A surface rich in methionine, with glycine-rich loops and few charged groups, poses a problem of fit: a binder must cover flexible, nonpolar side chains without stranding polar groups away from water. The site considered here, on the archaeal nascent polypeptide-associated complex protein, was of this kind, and the binder was a nanobody. All structures and binding effects described below were predicted by computation, not measured in the laboratory.

Target sequence: MFPGLGGMDPRKMKMMMRQLGIKSEDLAANSVIFELEGSRLVIENPQVTVIDMGGQKTYTVVGKAREEKTAGESGEAAESGTGEEGIPESDVEMVAGQAKVSAKKARKALEETGGDIAEAIEKLSGK

Starting nanobody: QVQLQESGGGLVQAGSSLRLACAATGSISLILFMGWYRQAPGKQRGMVAIITRLGTTAYADSVKGRFTISRDNAKNTVYLQMNSLKPEDTATYYCHAFVNEAINGRLEFVDYWGQGTQVTVSS

Predicted structure:
């Protein structure tokens, strides 16, 4: 072994960990989720190592995270099928044209009025 | 990645004291333990003292009672106080860090070494 040429024998280092009371294990996890304020980070199929040192566990997570906004942030309802299937695009166009607003505002007004075109137009026209 | 920078070596007379310091930078949160190893010419590198993040220590028998390893967590620096130095303590002293970090998307156990600092104890 020469200075600067690389690491020590890995087996000797693992034995040193045992002597120092450091335990390690791989944790087979399907995902890791960090719940943040207003969002969460999701890591699918991560590699997770648990290090137990003096009763304190440290989890090291390796993987690609994606961010999701969580429920509880205002205005971010899931759009799966409701805005697209329950409200025809022709109705959105009609409301947008009549009220002189964007399609996005027209769809939102239709969602808020349960698909009622007349009520959505009245809402957007300032009544 | 961890970088280690040693200081404090030198030439002293037998019975004297020295204090070595090793500052760690980089991925320091991933360090499991740090320590000091030494190597005299023609000899294999041997453990001197080790300290974990939580302060658990281990010492070689030849230095027990004379050397003290300590850690300043705020500075990420490990110290070796060497008292009652003997000519047989003459060696190059290397700082070492043992780390669990990501290498090519996998967690690996990795050693990092400093460049070494010379301690020479004259009789």

Residues are numbered sequentially along each chain, not by an antibody scheme. Each mutant was built on and compared with the running best, initially the starting nanobody.

## Mutant 1: positions 52 and 107

Mutating threonine 52 to methionine and leucine 107 to histidine was predicted to weaken binding greatly. In CDR2, Thr52 had rested against the target's helical Leu20. In CDR3, Leu107 had lain across the target's strand residues Gln47, Thr60 and Val62, with a backbone hydrogen bond to Gln47. A polar imidazole may suit that patch poorly, but the complex could not be modelled reliably, and neither mutation could be singled out.

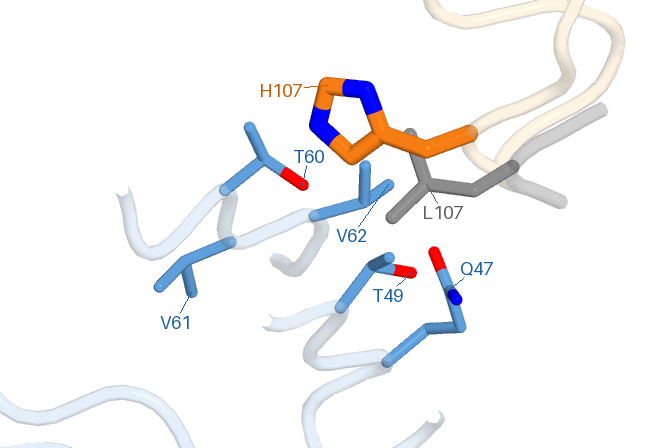
Leucine 107 to histidine near target Gln47, Thr60 and Val62, with the old side chain gray, the new one orange and target residues blue. Each close-up shows one of several predicted models, with close polar atoms joined by dashes; some don't hold up in repeat predictions, and the text doesn't count them.

## Mutant 2: positions 32 and 105

Leucine 32 to asparagine, with glycine 105 to serine, ranked far worse and gave no dependable binding geometry. Leu32 in CDR1 had contacted the target's Ile51 and Met53, whereas Gly105 in CDR3 only grazed its Gln47 and Val62. Placing an amide against nonpolar side chains was a plausible cause, since they cannot replace its hydrogen bonds to water.

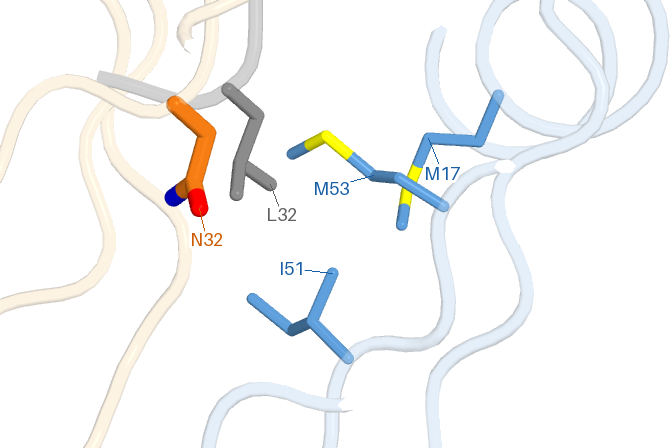
Leucine 32 to asparagine, with target Met17, Ile51 and Met53.

## Mutant 3: positions 54 and 99

Predicted affinity increased with leucine 54 to isoleucine and valine 99 to leucine. In CDR2, Ile54 kept the contact with target Met53 but gave up that with Gln56, while CDR3 position 99 made no persistent contact in either form. Framework Arg45 newly reached target Met1. These changes did not clearly explain the gain. Both mutations were carried into the running best.

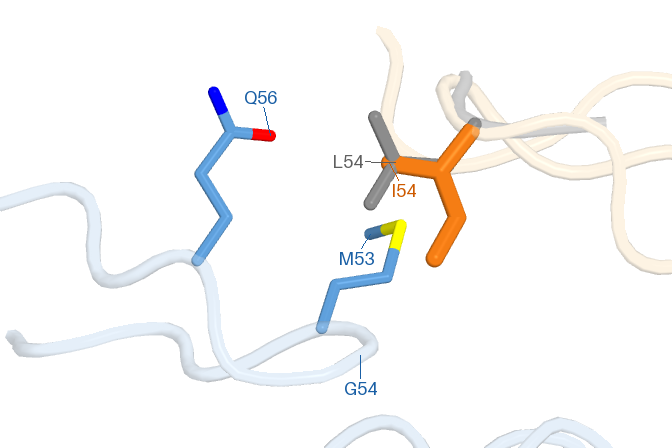
Leucine 54 to isoleucine, with target Met53, Gly54 and Gln56.

## Mutant 4: positions 32 and 109

The calculation disfavored leucine 32 to methionine combined with phenylalanine 109 to leucine. Met32 extended beyond the target's Ile51 and Met53 to its Met17 and Ile22. In CDR3, Phe109 had bridged the target's helical Met17 and strand Ile51, but Leu109 touched only the helix, at Met13 and Met17. Losing that bridge, or immobilizing a flexible methionine, may have outweighed the wider coverage.

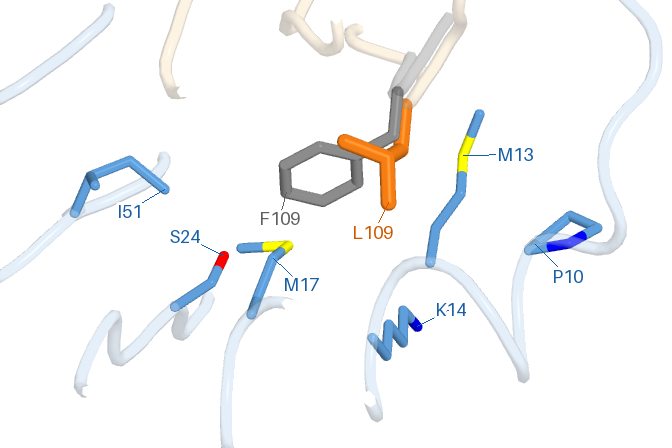
Phenylalanine 109 to leucine, with target Met13, Met17, Ser24 and Ile51.

## Mutant 5: positions 109 and 111

With phenylalanine 109 to isoleucine and aspartate 111 to glutamate, predicted binding was much weaker. Like leucine, Ile109 touched target Met13 and Met17 but missed Ile51. Glu111 in CDR3 retained a hydrogen bond to the backbone of target Met8 and touched Gly7. The nanobody shifted, however, and its Phe98 left target Met17, suggesting that the smaller hydrophobe, the longer acid or both had disturbed the fit.

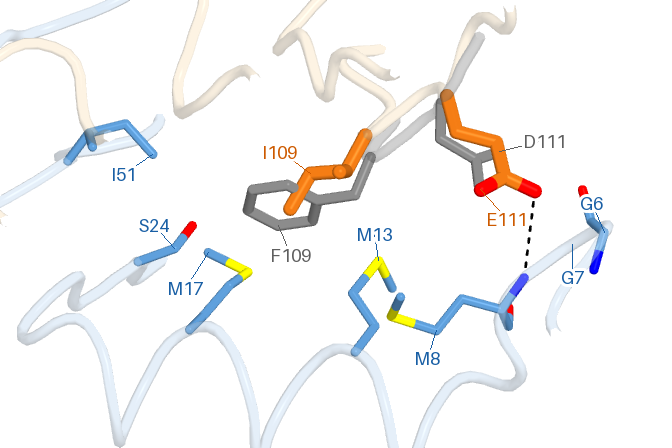
Phenylalanine 109 to isoleucine and aspartate 111 to glutamate, with target Gly6 to Met8, Met13, Met17 and Ile51.

## Mutant 6: positions 29 and 57

Serine 29 to leucine, with threonine 57 to glycine, was predicted to strengthen binding. Ser29 in CDR1 had made no lasting contact, but Leu29 settled against target Thr60, and neighboring Leu30 now met target Thr58 and Thr60. Threonine methyl groups offer nonpolar surface, so this added packing probably helped, although the nanobody's Ile50 lost target Met16. CDR2 position 57 had no regular partner before or after. This mutant became the running best.

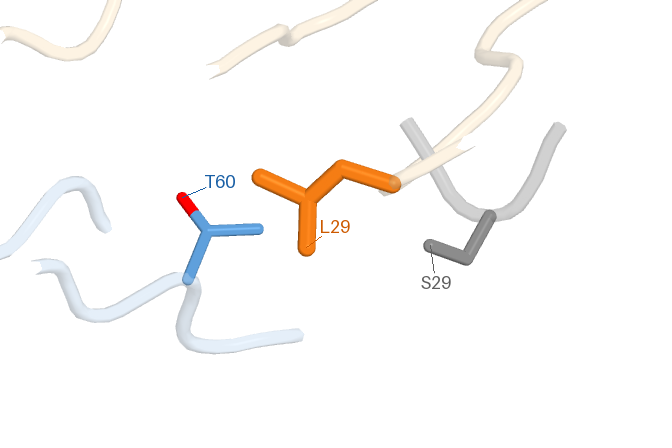
Serine 29 to leucine beside target Thr60, with the old binder superposed on the new pose.

## Mutant 7: positions 29 and 98

Predicted affinity fell sharply with leucine 29 to asparagine and phenylalanine 98 to leucine. Asn29 did not hold target Thr60, and Leu30 also left the strand. In CDR3, Phe98 had touched target Met8, Met13 and Met17, of which Leu98 lost Met8. A new hydrogen bond from the nanobody's Arg53 to target Thr58 apparently could not offset the lost packing.

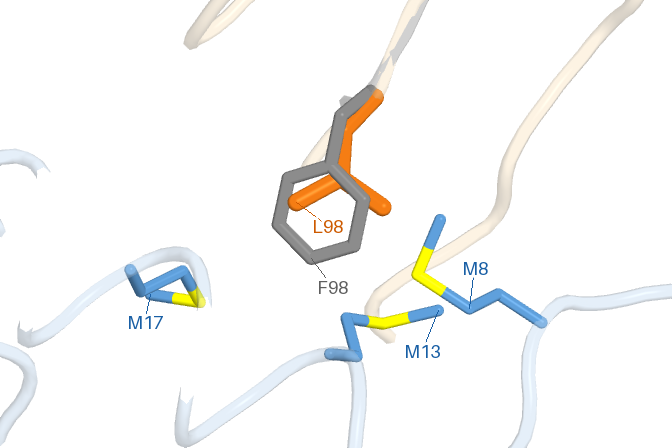
Phenylalanine 98 to leucine, with target Met8, Met13 and Met17.

## Mutant 8: positions 96 and 111

Histidine 96 to valine, with aspartate 111 to tryptophan, was strongly disfavored by the calculation. His96 in CDR3 had only brushed target Met8, and Val96 lost that contact. Asp111 had hydrogen-bonded to the target backbone at Gly6, Gly7 and Met8, whereas Trp111 merely leaned on Met8. An indole cannot accept hydrogen bonds from backbone amides as a carboxylate does, which probably mattered. The nanobody's Leu29 and Leu30 also left the strand.

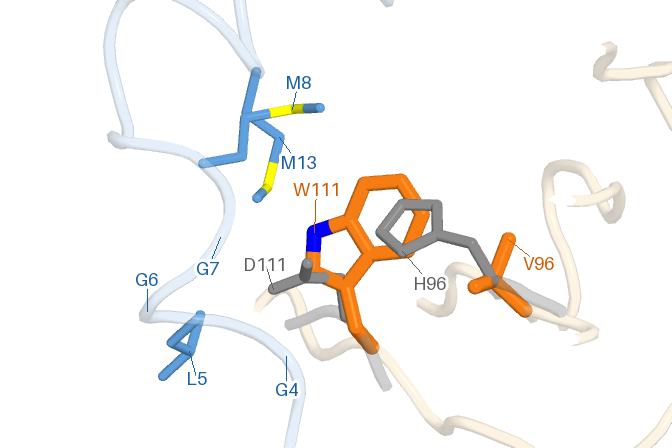
Histidine 96 to valine and aspartate 111 to tryptophan, with target Gly4 to Met8 and Met13.

## Mutant 9: positions 54 and 112

The pairing of isoleucine 54 to valine with tyrosine 112 to glutamine ranked much worse. Val54 still touched target Met53. Tyr112 in CDR3 had lain against the target's loop residues Gly4 and Leu5, but Gln112 found no stable partner, and the CDR1 contacts with target Thr58 and Thr60 disappeared. Loss of the ring, a flat surface suited to packing against glycine, was the likelier cause.

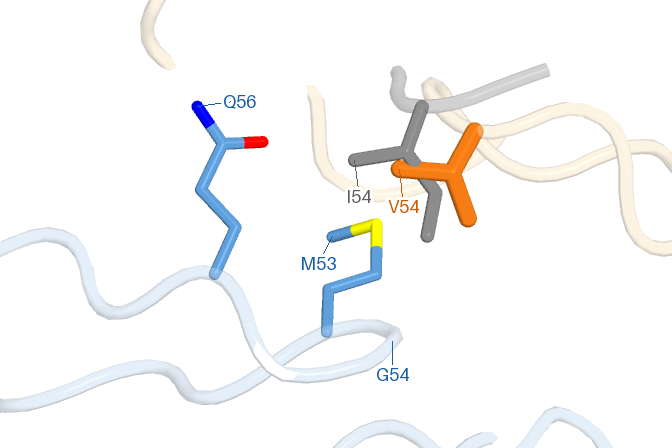
Isoleucine 54 to valine, with target Met53, Gly54 and Gln56.

## Mutant 10: positions 111 and 112

Predicted binding was far weaker after mutation of aspartate 111 to glutamate and tyrosine 112 to arginine. Glu111 touched target Met8 without the former hydrogen bonds, and Arg112 did not engage target Gly4 or Leu5. Leu29 and Leu30 again lost the strand. Since glutamate preserved the charge, the geometry of the shorter acid may have been what suited this loop.

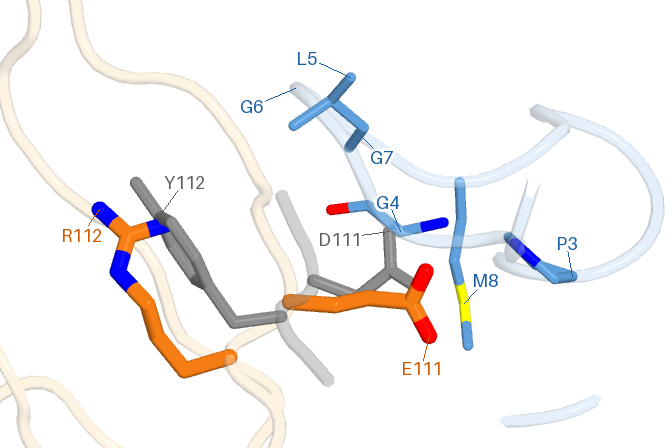
Aspartate 111 to glutamate and tyrosine 112 to arginine, with target Pro3 to Met8.

## Mutant 11: positions 105 and 112

Glycine 105 to alanine and tyrosine 112 to threonine together produced a large decrease in predicted affinity. Ala105, like glycine, only skimmed target Gln47 and Val62. Thr112, presumably too small to replace the ring, lost target Gly4 and Leu5. The nanobody's Tyr37 gained target Met8, but its Leu29 and Leu30 came away from the strand.

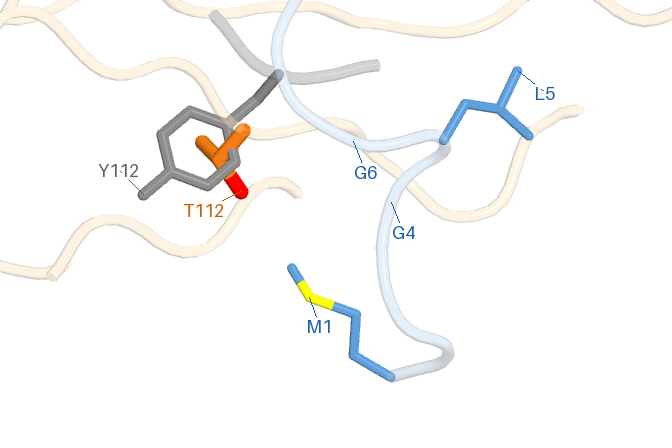
Tyrosine 112 to threonine, with target Met1, Gly4, Leu5 and Gly6.

## Mutant 12: positions 98 and 112

Phenylalanine 98 to isoleucine, with tyrosine 112 to serine, ranked far below the running best. Ile98 kept only target Met13, although the nanobody's Phe33 picked up Met17. Ser112 made no sustained contact, and the CDR1 leucines again lost the target threonines. The result resembled the other losses of the ring at 112, so it said little about position 98.

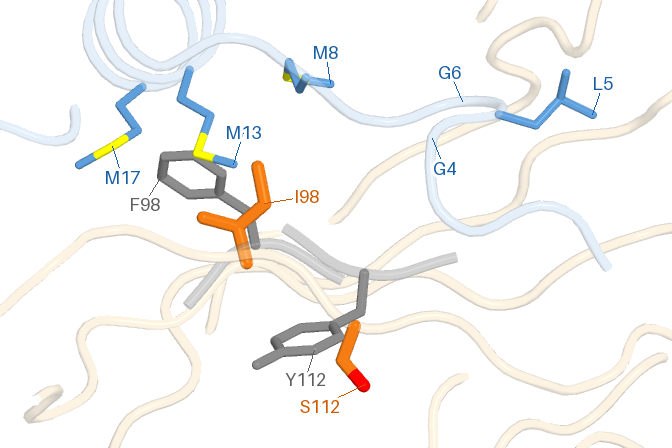
Phenylalanine 98 to isoleucine and tyrosine 112 to serine, with target Gly4 to Gly6, Met8, Met13 and Met17.

## Mutant 13: positions 29 and 98

Leucine 29 to alanine, with phenylalanine 98 to leucine, was predicted to weaken binding. Leu98 again kept target Met13 and Met17 but not Met8, while Ala29 and Leu30 failed to hold the strand. The decline was smaller than in mutant 7, which differed only at position 29, suggesting that a small nonpolar group was tolerated better there than an amide.

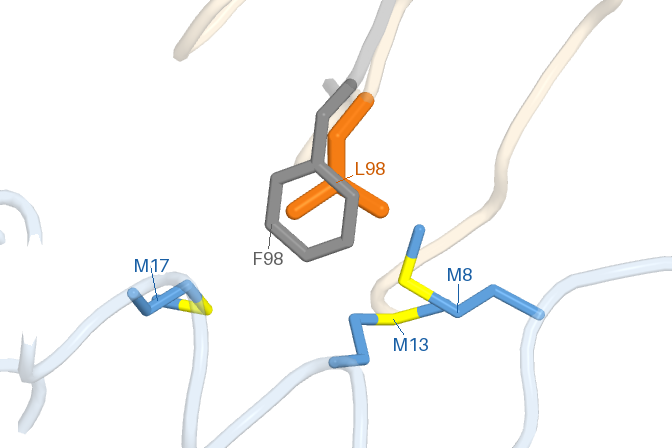
Phenylalanine 98 to leucine, shown against target Met8, Met13 and Met17.

## Mutant 14: positions 29 and 112

Predicted affinity decreased with leucine 29 to glutamate and tyrosine 112 to phenylalanine. Phe112 preserved the contacts with target Gly4 and Leu5, so these did not require the hydroxyl. Glu29 lost target Thr60, and Leu30 lost Thr58 and Thr60. Exchanging a packed hydrophobe for a charge was therefore the more probable source of the decline.

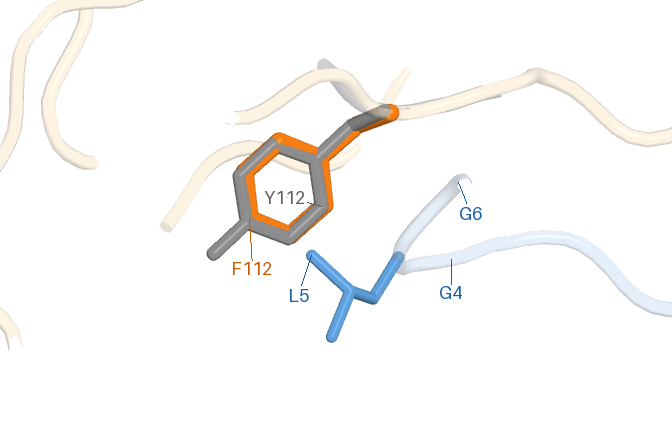
Tyrosine 112 to phenylalanine, with target Gly4, Leu5 and Gly6.

## Mutant 15: positions 54 and 98

The calculation favored isoleucine 54 to valine combined with phenylalanine 98 to valine. Val54 retained target Met53, while Val98 kept Met13 but released Met8 and Met17. The nanobody's Asp111 gained target Met13, its Val110 lost Leu5, and the CDR1 leucines stayed in place. The contacts did not readily explain the improvement, but the ring at 98 was evidently dispensable, and suspicion in mutant 9 fell more firmly on Gln112. Both mutations were retained.

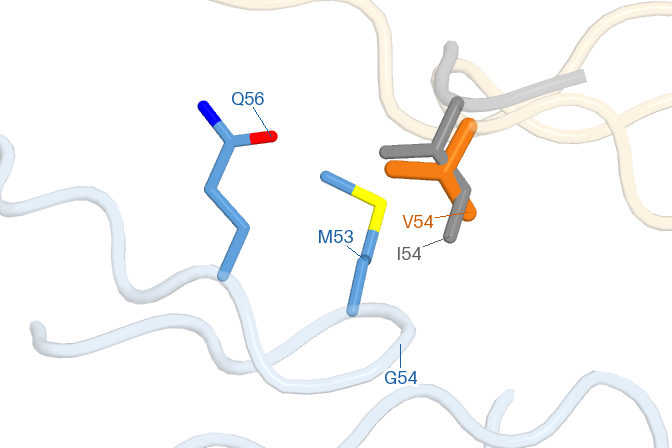
Isoleucine 54 to valine, shown against target Met53, Gly54 and Gln56.

## The final design and the requirements of the site

Mutant 15 was the best design overall, ranking far better than the start, with a confidently predicted interface. It differed from the start by Leu29, Val54, Gly57, Val98 and Leu99.

Final nanobody: QVQLQESGGGLVQAGSSLRLACAATGSILLILFMGWYRQAPGKQRGMVAIITRVGTGAYADSVKGRFTISRDNAKNTVYLQMNSLKPEDTATYYCHAVLNEAINGRLEFVDYWGQGTQVTVSS

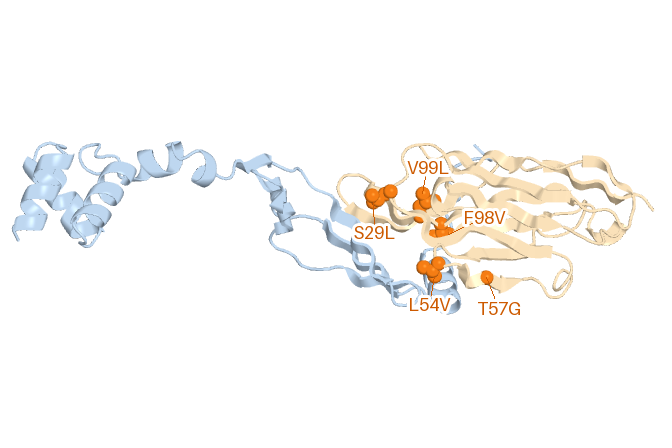
The final complex, with the target pale blue, the binder pale orange and side chains that differ from the start as orange spheres.

Because mutations were always paired, the preferences of single positions remained inferences. Along the target's strands, the predictions favored nonpolar side chains: the nanobody's Leu29 and Leu30 over the threonines, Leu32 against Ile51, Leu107 across Gln47, Thr60 and Val62, and a branched aliphatic residue at 54 against Met53. On the helix, they favored Phe109 bridging target Met13 and Met17 to Ile51, with valine sufficient at 98. The nanobody's Phe33, which was never varied, covered target Met16 and Leu20 alongside Ile50 and Thr52.

At the target's N-terminal loop, the predictions favored the short carboxylate of Asp111 for backbone hydrogen bonding and an aromatic ring at 112 against Gly4 and Leu5. They argued against polar replacements for the leucines at 29, 32 and 107, aliphatic residues at 109, longer or bulkier side chains at 111, and removal of the ring at 112.